The target is a tail assembly chaperone, possibly just one domain of it.

Target sequence: MSTPHRITSASDPKNKVAIEFTSEDENGVESVHTFTVRKWHYRSKAVVRAAQKWIKEQKALVGKPEDEGGREDPPTELELMVYSIRQLVGNEMADLVDDLSIGEQFEIWQTWNGNAPVTEGES

Starting nanobody, numbered sequentially along the chain: QVKLEESGGGLVQAGGSLRLSCAASGRTDSINSMGWFRQTPGKERELVAAITLSSGRTHYADSVKGRFTISRDNAKSTVYLQMNSLKPEDTAVYYCAAKRRRANTFYWGPGTQVTVSS

Predicted structure:
């Protein structure tokens, strides 16, 4: 009888990604930040379910008055990303990422969503 | 509020060029970045290019690097997308987007059609 083959667990370190970015305060002072999360497709069922519920809630606000929290468009992937950082890492990290430019947020998203980063000499 | 208005779309032959413009008006003082997304029917909007307004730092989708250039004119609250070496797969509605600091939502323009014929 052969030994069962053990598949890699979703929580295995190689299914995680470490993300590093720089913030700039009101005086131009830069700080480096890092957080680690499971790659997007390895999120737990509970995390996926919470994200789906949040998306549904945001879609239900489309067309409602702004003073009731209304919005004009459904949430974007970048908004979902910031929401997810808030849930998985914390409010402080989410606020830092939320303050980044569209391009910087997109770069984090591409890294987290499973796009392979280019090697460190190529950017 | 912020209002975005795109211009410069149209029909062009493959290998040709177009220049898109997006002017922002209203409360533009807190916009920290602007960019261009594009969308084909049945697909999600995808980022094409983005620029940080304070620094001029740019980001591009891999599919357009070397062919498209985003630039800004902060005095006019306007960004531009120079699109060179256009391919049929660049055909899409192009949307201007703007983001404010601490706002977890984007402002969008109404979109402009770009059609690249073979």
């Amino acid at each position: 009888m052969s030994t069962p083959h053990r598949i890699t667990s979703a929580s295995d370190p190689k299914n995680k990604v470490a993300i590093e970015f720089t913030s700039e305060d009101e005086n131009g002072v830069e700080s480096v930040h890092t957080f680690t999360v499971r790659k997007w497709h390895y999120r737990s069922k509970a995390v996926v379910r919470a994200a789906q519920k949040w998306i549904k809630e945001q879609k239900a606000l489309v067309g409602k008055p702004e003073d009731e929290g209304g919005r004009e468009d459904p949430p974007t992937e970048l908004e979902l990303m910031v929401y997810s950082i808030r849930q998985l890492v914390g409010n402080e990290m989410a606020d830092l990422v939320d303050d980044l430019s569209i391009g910087e947020q997109f770069e984090i998203w591409q890294t987290w969503n499973g796009n392979a980063p280019v090697t460190e000499g190529e950017s | 509020q912020v209002k975005l208005e795109e211009s410069g779309g149209g029909l062009v032959q493959a290998g040709g060029s177009l220049r898109l413009s997006c002017a922002a008006s209203g409360r533009t003082d807190s916009i920290n970045s602007m960019g261009w997304f594009r969308q084909t029917p049945g697909k999600e909007r995808e980022l094409v290019a983005a620029i940080t307004l304070s620094s001029g730092r740019t980001h591009y989708a891999d599919s357009v690097k070397g062919r498209f250039t985003i630039s800004r004119d902060n005095a006019k609250s306007t960004v531009y997308l120079q699109m060179n070496s256009l391919k049929p797969e660049d055909t899409a509605v192009y949307y201007c987007a703007a983001k404010r600091r601490r706002a977890n939502t984007f402002y969008w323009g109404p979109g402009t059609q770009v059609t690249v014929s073979s």

All structures and binding effects here are computed predictions, not laboratory measurements.

The first step swaps N32Y in CDR1 and T105V in CDR3. All told, the variant is predicted to bind no differently, and the starting design remains the incumbent. Tyr32 keeps the hydrogen bond Asn32 made to the backbone of target Asp99 and adds packing there, while binder Ala50 loses touch with target Ile102. Val105, like threonine, only grazes the target.

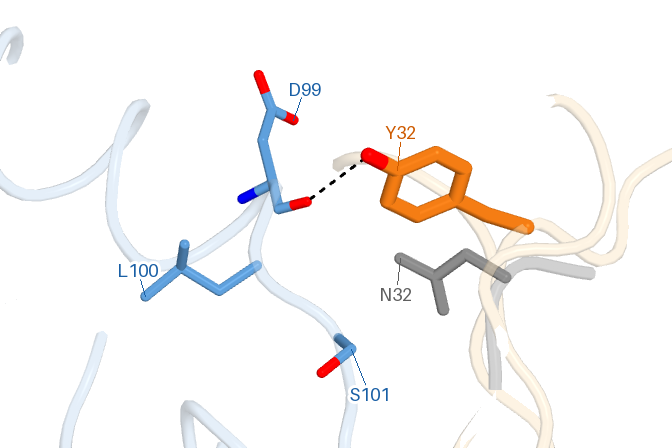
N32Y beside target Asp99, Leu100 and Ser101, with the old side chain gray, the new one orange and target residues blue. Only one of the repeated predictions is pictured each time, with dashes for its possible hydrogen bonds; the text follows the consensus of the predictions, so the two can differ.

Next come S33K in CDR1 and A50V in CDR2. Predicted binding is greatly reduced, with no reliable placement of the nanobody. Ser33 and Ala50 both rest against target Ile102, and Ser33 also touches Ser101 and hydrogen-bonds to the Ile102 backbone. Either larger replacement could crowd this close fit.

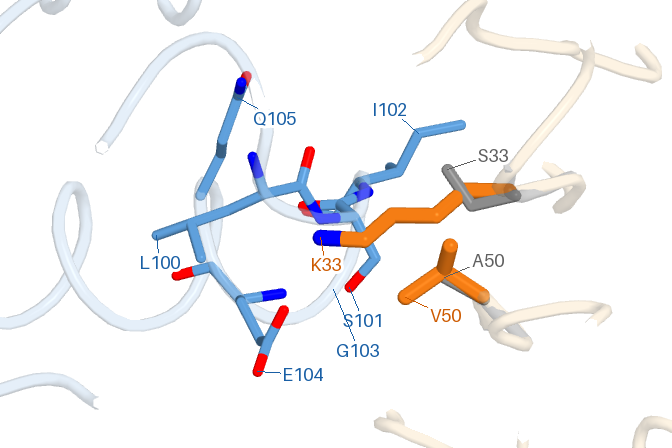
S33K and A50V, laid onto the incumbent's pose, by target Leu100 through Gln105.

With G35D in CDR1 and A97L in CDR3, the modelled binding is much worse. The original small residues just brush target Ile102, and the variant has no convincing docking. They may be leaving room for that isoleucine, and a charge beside it could be costly too.

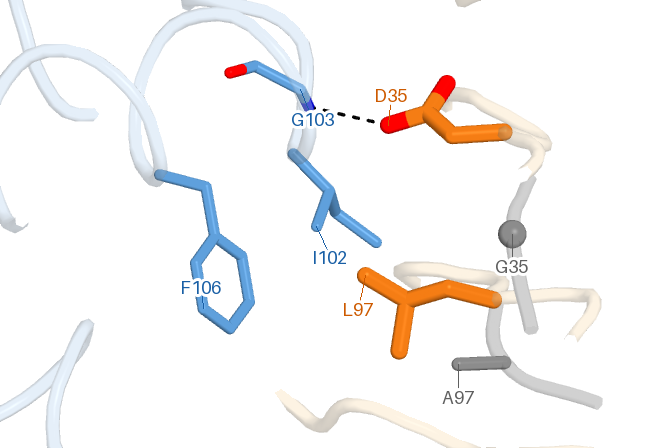
G35D and A97L near target Ile102, Gly103 and Phe106.

Swapping S33F and T105Y is expected to weaken binding sharply. The model cannot settle on a complex. A ring at 33 gives up serine's hydroxyl and may not fit against target Ser101 and Ile102, though the tyrosine could share the blame.

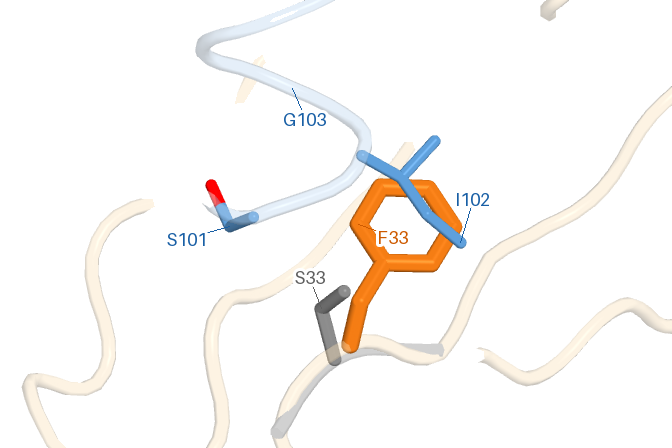
S33F, laid onto the incumbent's pose, by target Ser101, Ile102 and Gly103.

The CDR3 pair K99R and T105A reduces predicted binding and leaves the docking uncertain. Binder Lys99 hydrogen-bonds to the backbones of target Asp98 and Leu100 and lies against Ile102 and Gln105. Arginine keeps the charge, but its broad, flat tip may not suit that geometry. Thr105 makes little contact, so I suspect the lysine swap, without being able to separate them.

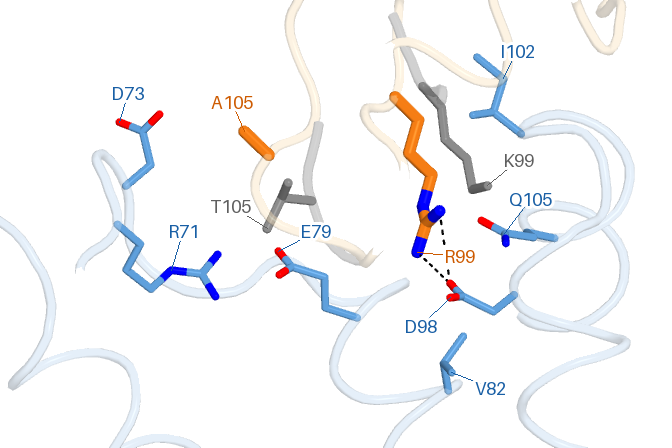
K99R and T105A with target Arg71, Glu79, Asp98, Ile102 and Gln105.

N32E alone gives a variant that binds far worse in the prediction, with no dependable pose. Asn32 hydrogen-bonds to the backbone of target Asp99, as tyrosine also could. Glutamate's side chain cannot donate such a bond and brings negative charge up to an aspartate, a likely reason for the loss.

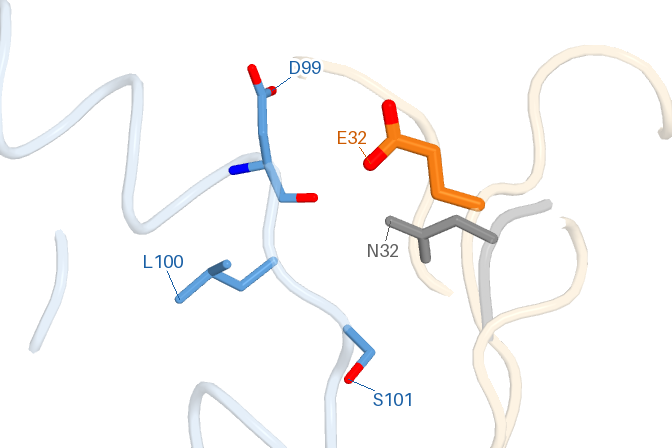
N32E beside target Asp99, Leu100 and Ser101.

The next step makes A103E and T105R in CDR3. Overall, this variant is predicted to bind more strongly, and it becomes the incumbent. Where Thr105 only skimmed the target, Arg105 hydrogen-bonds to the backbones of target Gly69 and Gly70 and lies along Arg71, despite their like charges. Binder Asn104 gains a hydrogen bond to the backbone of target Glu79, and binder Trp108 meets target Thr76. Glu103, like alanine, hardly reaches target Asp98, so the arginine looks the likelier contributor.

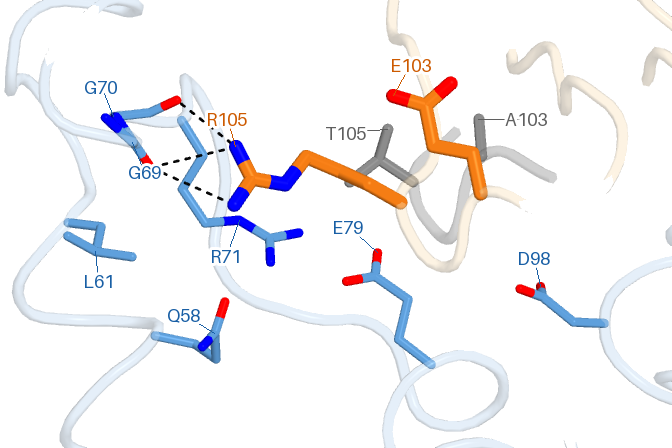
T105R and A103E with target Gly69, Gly70, Arg71, Glu79 and Asp98.

S33R with F106T in CDR3 greatly reduces computed binding, and no trustworthy complex emerges. Binder Phe106 packs against target Leu78, Glu79 and Ile102, a surface threonine is probably too small to cover. Arginine meanwhile adds bulk at the snug position 33.

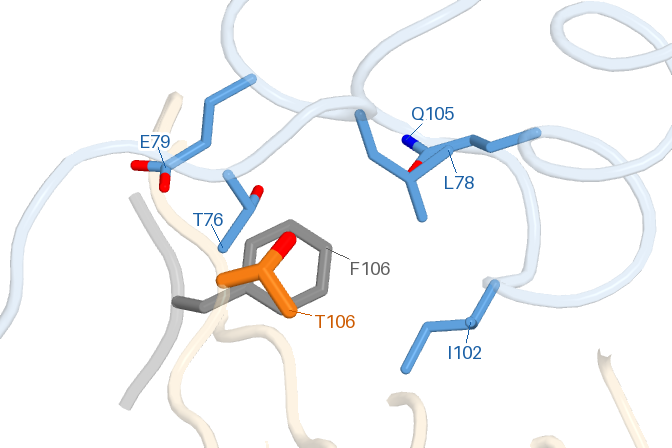
F106T among target Thr76, Leu78, Glu79, Ile102 and Gln105.

The E103K and R105T variant is modelled as binding worse. Thr105 holds no lasting contact in place of arginine's grip on the target's Gly69 to Arg71 loop, and Lys103 still only brushes target Asp98. Binder Lys99 picks up a hydrogen bond to the backbone of target Leu100, but framework Glu44 comes close to the like-charged target Glu77.

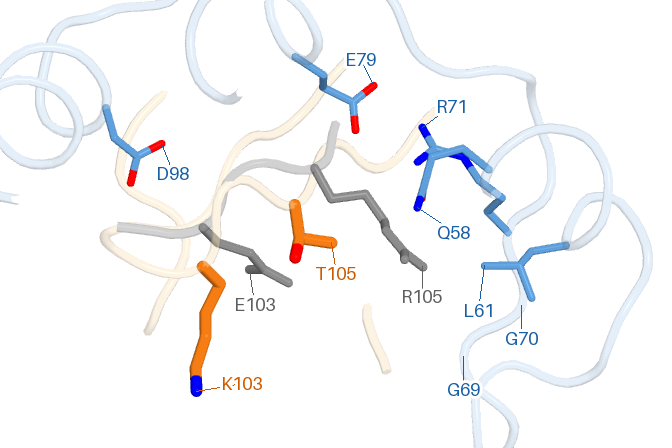
R105T and E103K with target Gly69, Gly70, Arg71, Glu79 and Asp98.

Combining S33L with R102L in CDR3 makes predicted binding much weaker, with the placement unresolved. Leucine is bulkier than Ser33 and has no hydroxyl for the target backbone. Binder Arg102 makes only glancing contact with target Asp98 and Asp99, but its charge may complement them.

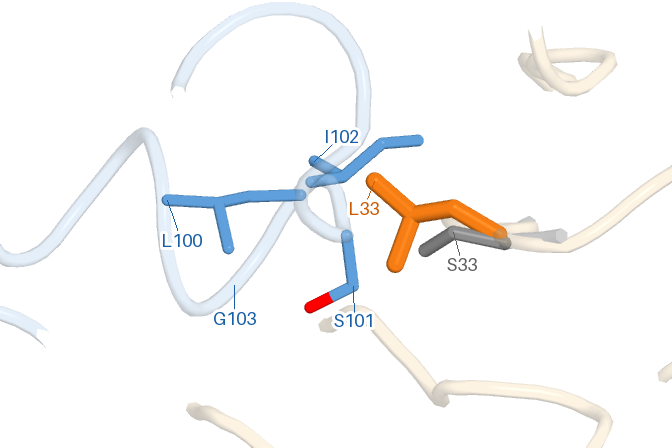
S33L, laid onto the incumbent's pose, by target Leu100 through Gly103.

R105S by itself reduces the expected binding. Serine loses the contacts with the target's Gly69 to Arg71 loop and merely grazes Glu79. The nanobody shifts, and its Asn104 loses its hydrogen bond to target Glu79 and its packing on Glu79 and Val82. This isolates the value of Arg105, whose reach appears to steady neighbouring CDR3 contacts too.

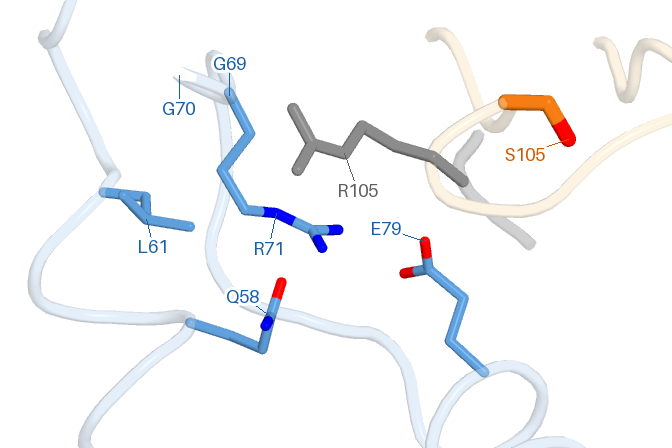
R105S near target Gly69, Gly70, Arg71 and Glu79.

With T52S in CDR2 and R101H in CDR3, the nanobody is predicted to bind better, and both swaps join the incumbent. His101 replaces arginine's salt bridge to target Asp99 with a hydrogen bond. Position 52 only lightly touches target Ser101 before and after. These contacts do not explain the gain or tell us which swap earns it.

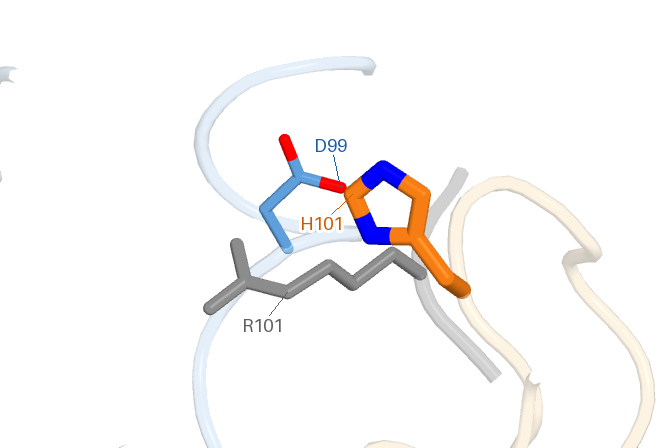
R101H beside target Asp99.

On balance, the single swap E103Q strengthens predicted binding, and it is carried forward. Glutamine still scarcely touches target Asp98, but removing a negative charge nearby may let CDR3 settle. Binder Asn104 gains a hydrogen bond from its backbone to target Asp98, Lys99 one to the target Leu100 backbone, and Tyr107 one to target Glu66. Arg105 gives up its bond to target Gly69.

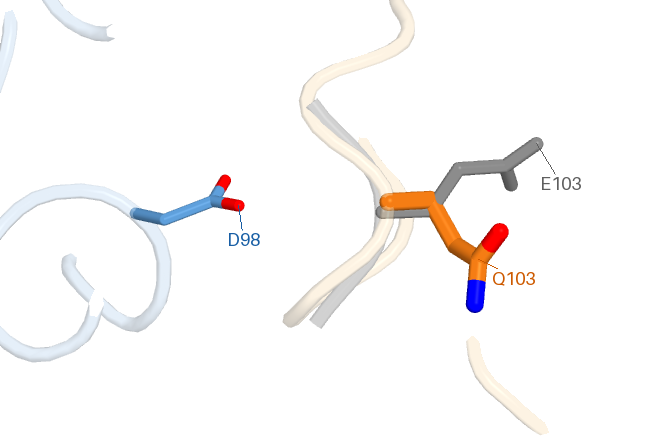
E103Q beside target Asp98.

R105S together with F106D greatly reduces modelled binding, leaving no credible docking. Serine forfeits the loop contacts, which already proved costly. Aspartate replaces a ring nestled against target Thr76, Leu78, Glu79 and Ile102, putting negative charge beside hydrophobic side chains and a glutamate. That plausibly explains the deeper loss.

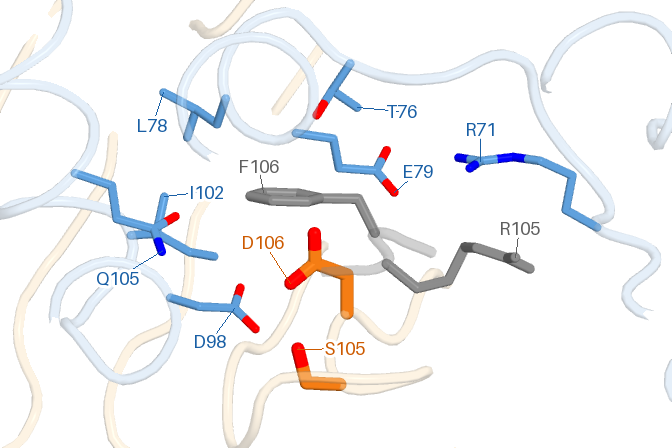
F106D and R105S with target Arg71, Thr76, Leu78, Glu79 and Ile102.

The S33Y and R102Y variant is expected to bind far worse, and its position on the target is indeterminate. Tyrosine has a hydroxyl, but probably carries it too far out to mimic Ser33. The other swap removes a positive charge near target Asp98 and Asp99.

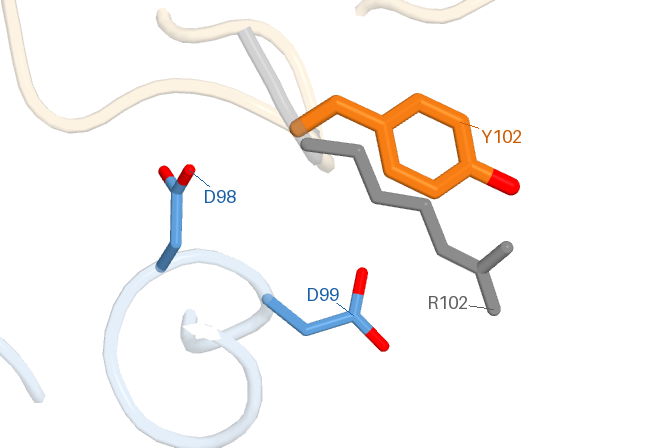
R102Y, laid onto the incumbent's pose, by target Asp98 and Asp99.

Swapping S33G and R102K leaves predicted binding much weaker. Gly33 loses the hydrogen bond to target Ile102 and retains only a faint touch, while Lys102 makes no steady contact. Binder Asn32, His59 and Lys99 lose hydrogen bonds to target Asp99, Glu107 and Leu100, respectively. Binder Arg100 gains a salt bridge to target Glu66 and Asn104 packs on target Asp98, without compensating. Smallness alone may not suffice at 33, although every swap there has had a partner.

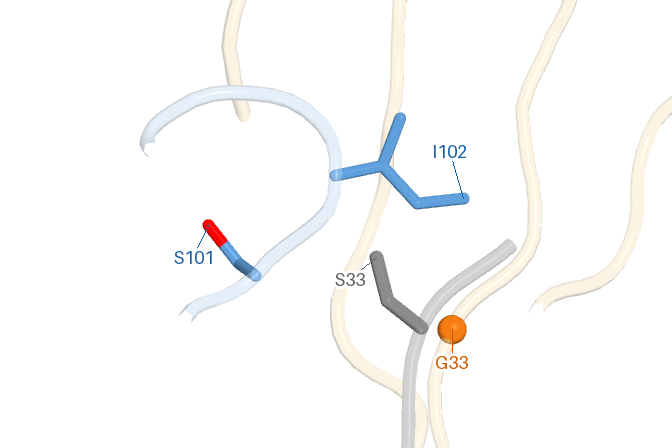
S33G beside target Ser101 and Ile102.

G35W on its own sharply reduces computed binding, and the model finds no stable placement. Gly35 sits at the edge of contact with target Ile102, so an indole probably fills space the target needs, consistent with the aspartate variant at this position.

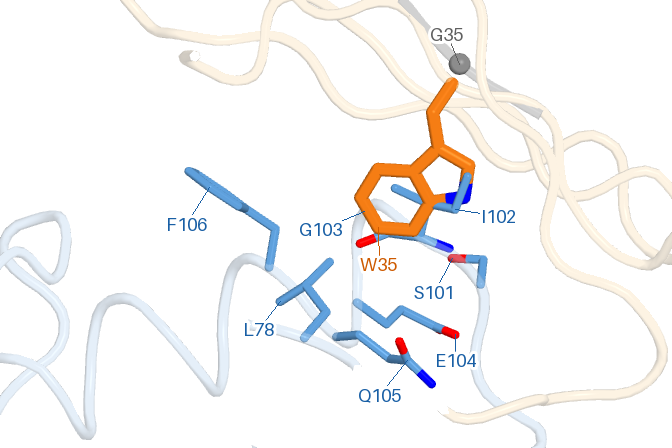
G35W, laid onto the incumbent's pose, among target Leu78 and Ser101 through Phe106.

The best design carries T52S, R101H, A103Q and T105R relative to the start. It is predicted to bind far better, with a confidently modelled interface.

Final sequence: QVKLEESGGGLVQAGGSLRLSCAASGRTDSINSMGWFRQTPGKERELVAAISLSSGRTHYADSVKGRFTISRDNAKSTVYLQMNSLKPEDTAVYYCAAKRHRQNRFYWGPGTQVTVSS

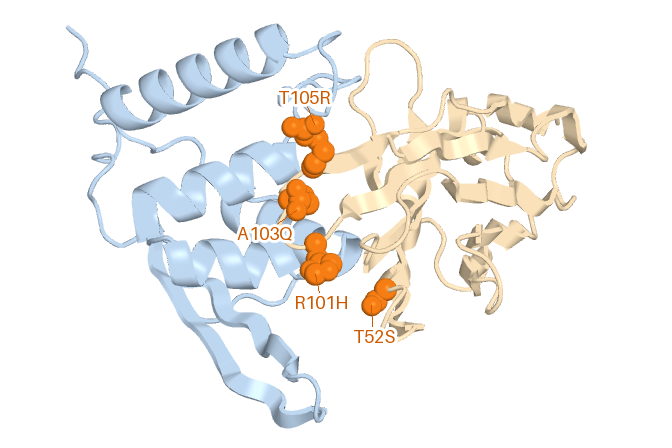
The final complex, target pale blue and binder pale orange, with side chains that differ from the start as orange spheres.

The predictions favor a binder that cradles target Ile102, with Phe37, Phe106 and Ala50 packing against it, glycine at 35 leaving room, and serine at 33 bonding to its backbone. Around the target's acidic Asp98 and Asp99, they favor hydrogen-bond donors: Lys99, His101, Asn104 and a neutral residue such as asparagine at 32, with glutamine preferred to glutamate at 103. Arginine at 105 extends the interface to the backbone of the target's glycine-rich loop. Binder Arg57 and His59 engage target Glu104 and Glu107 in the final model, though neither was varied.

What to avoid, by these predictions, is bulk at 35, negative charge at 32 and a short side chain at 105. Replacing Ser33, Lys99, Arg102 or Phe106 also looks risky, although that evidence comes only from paired swaps.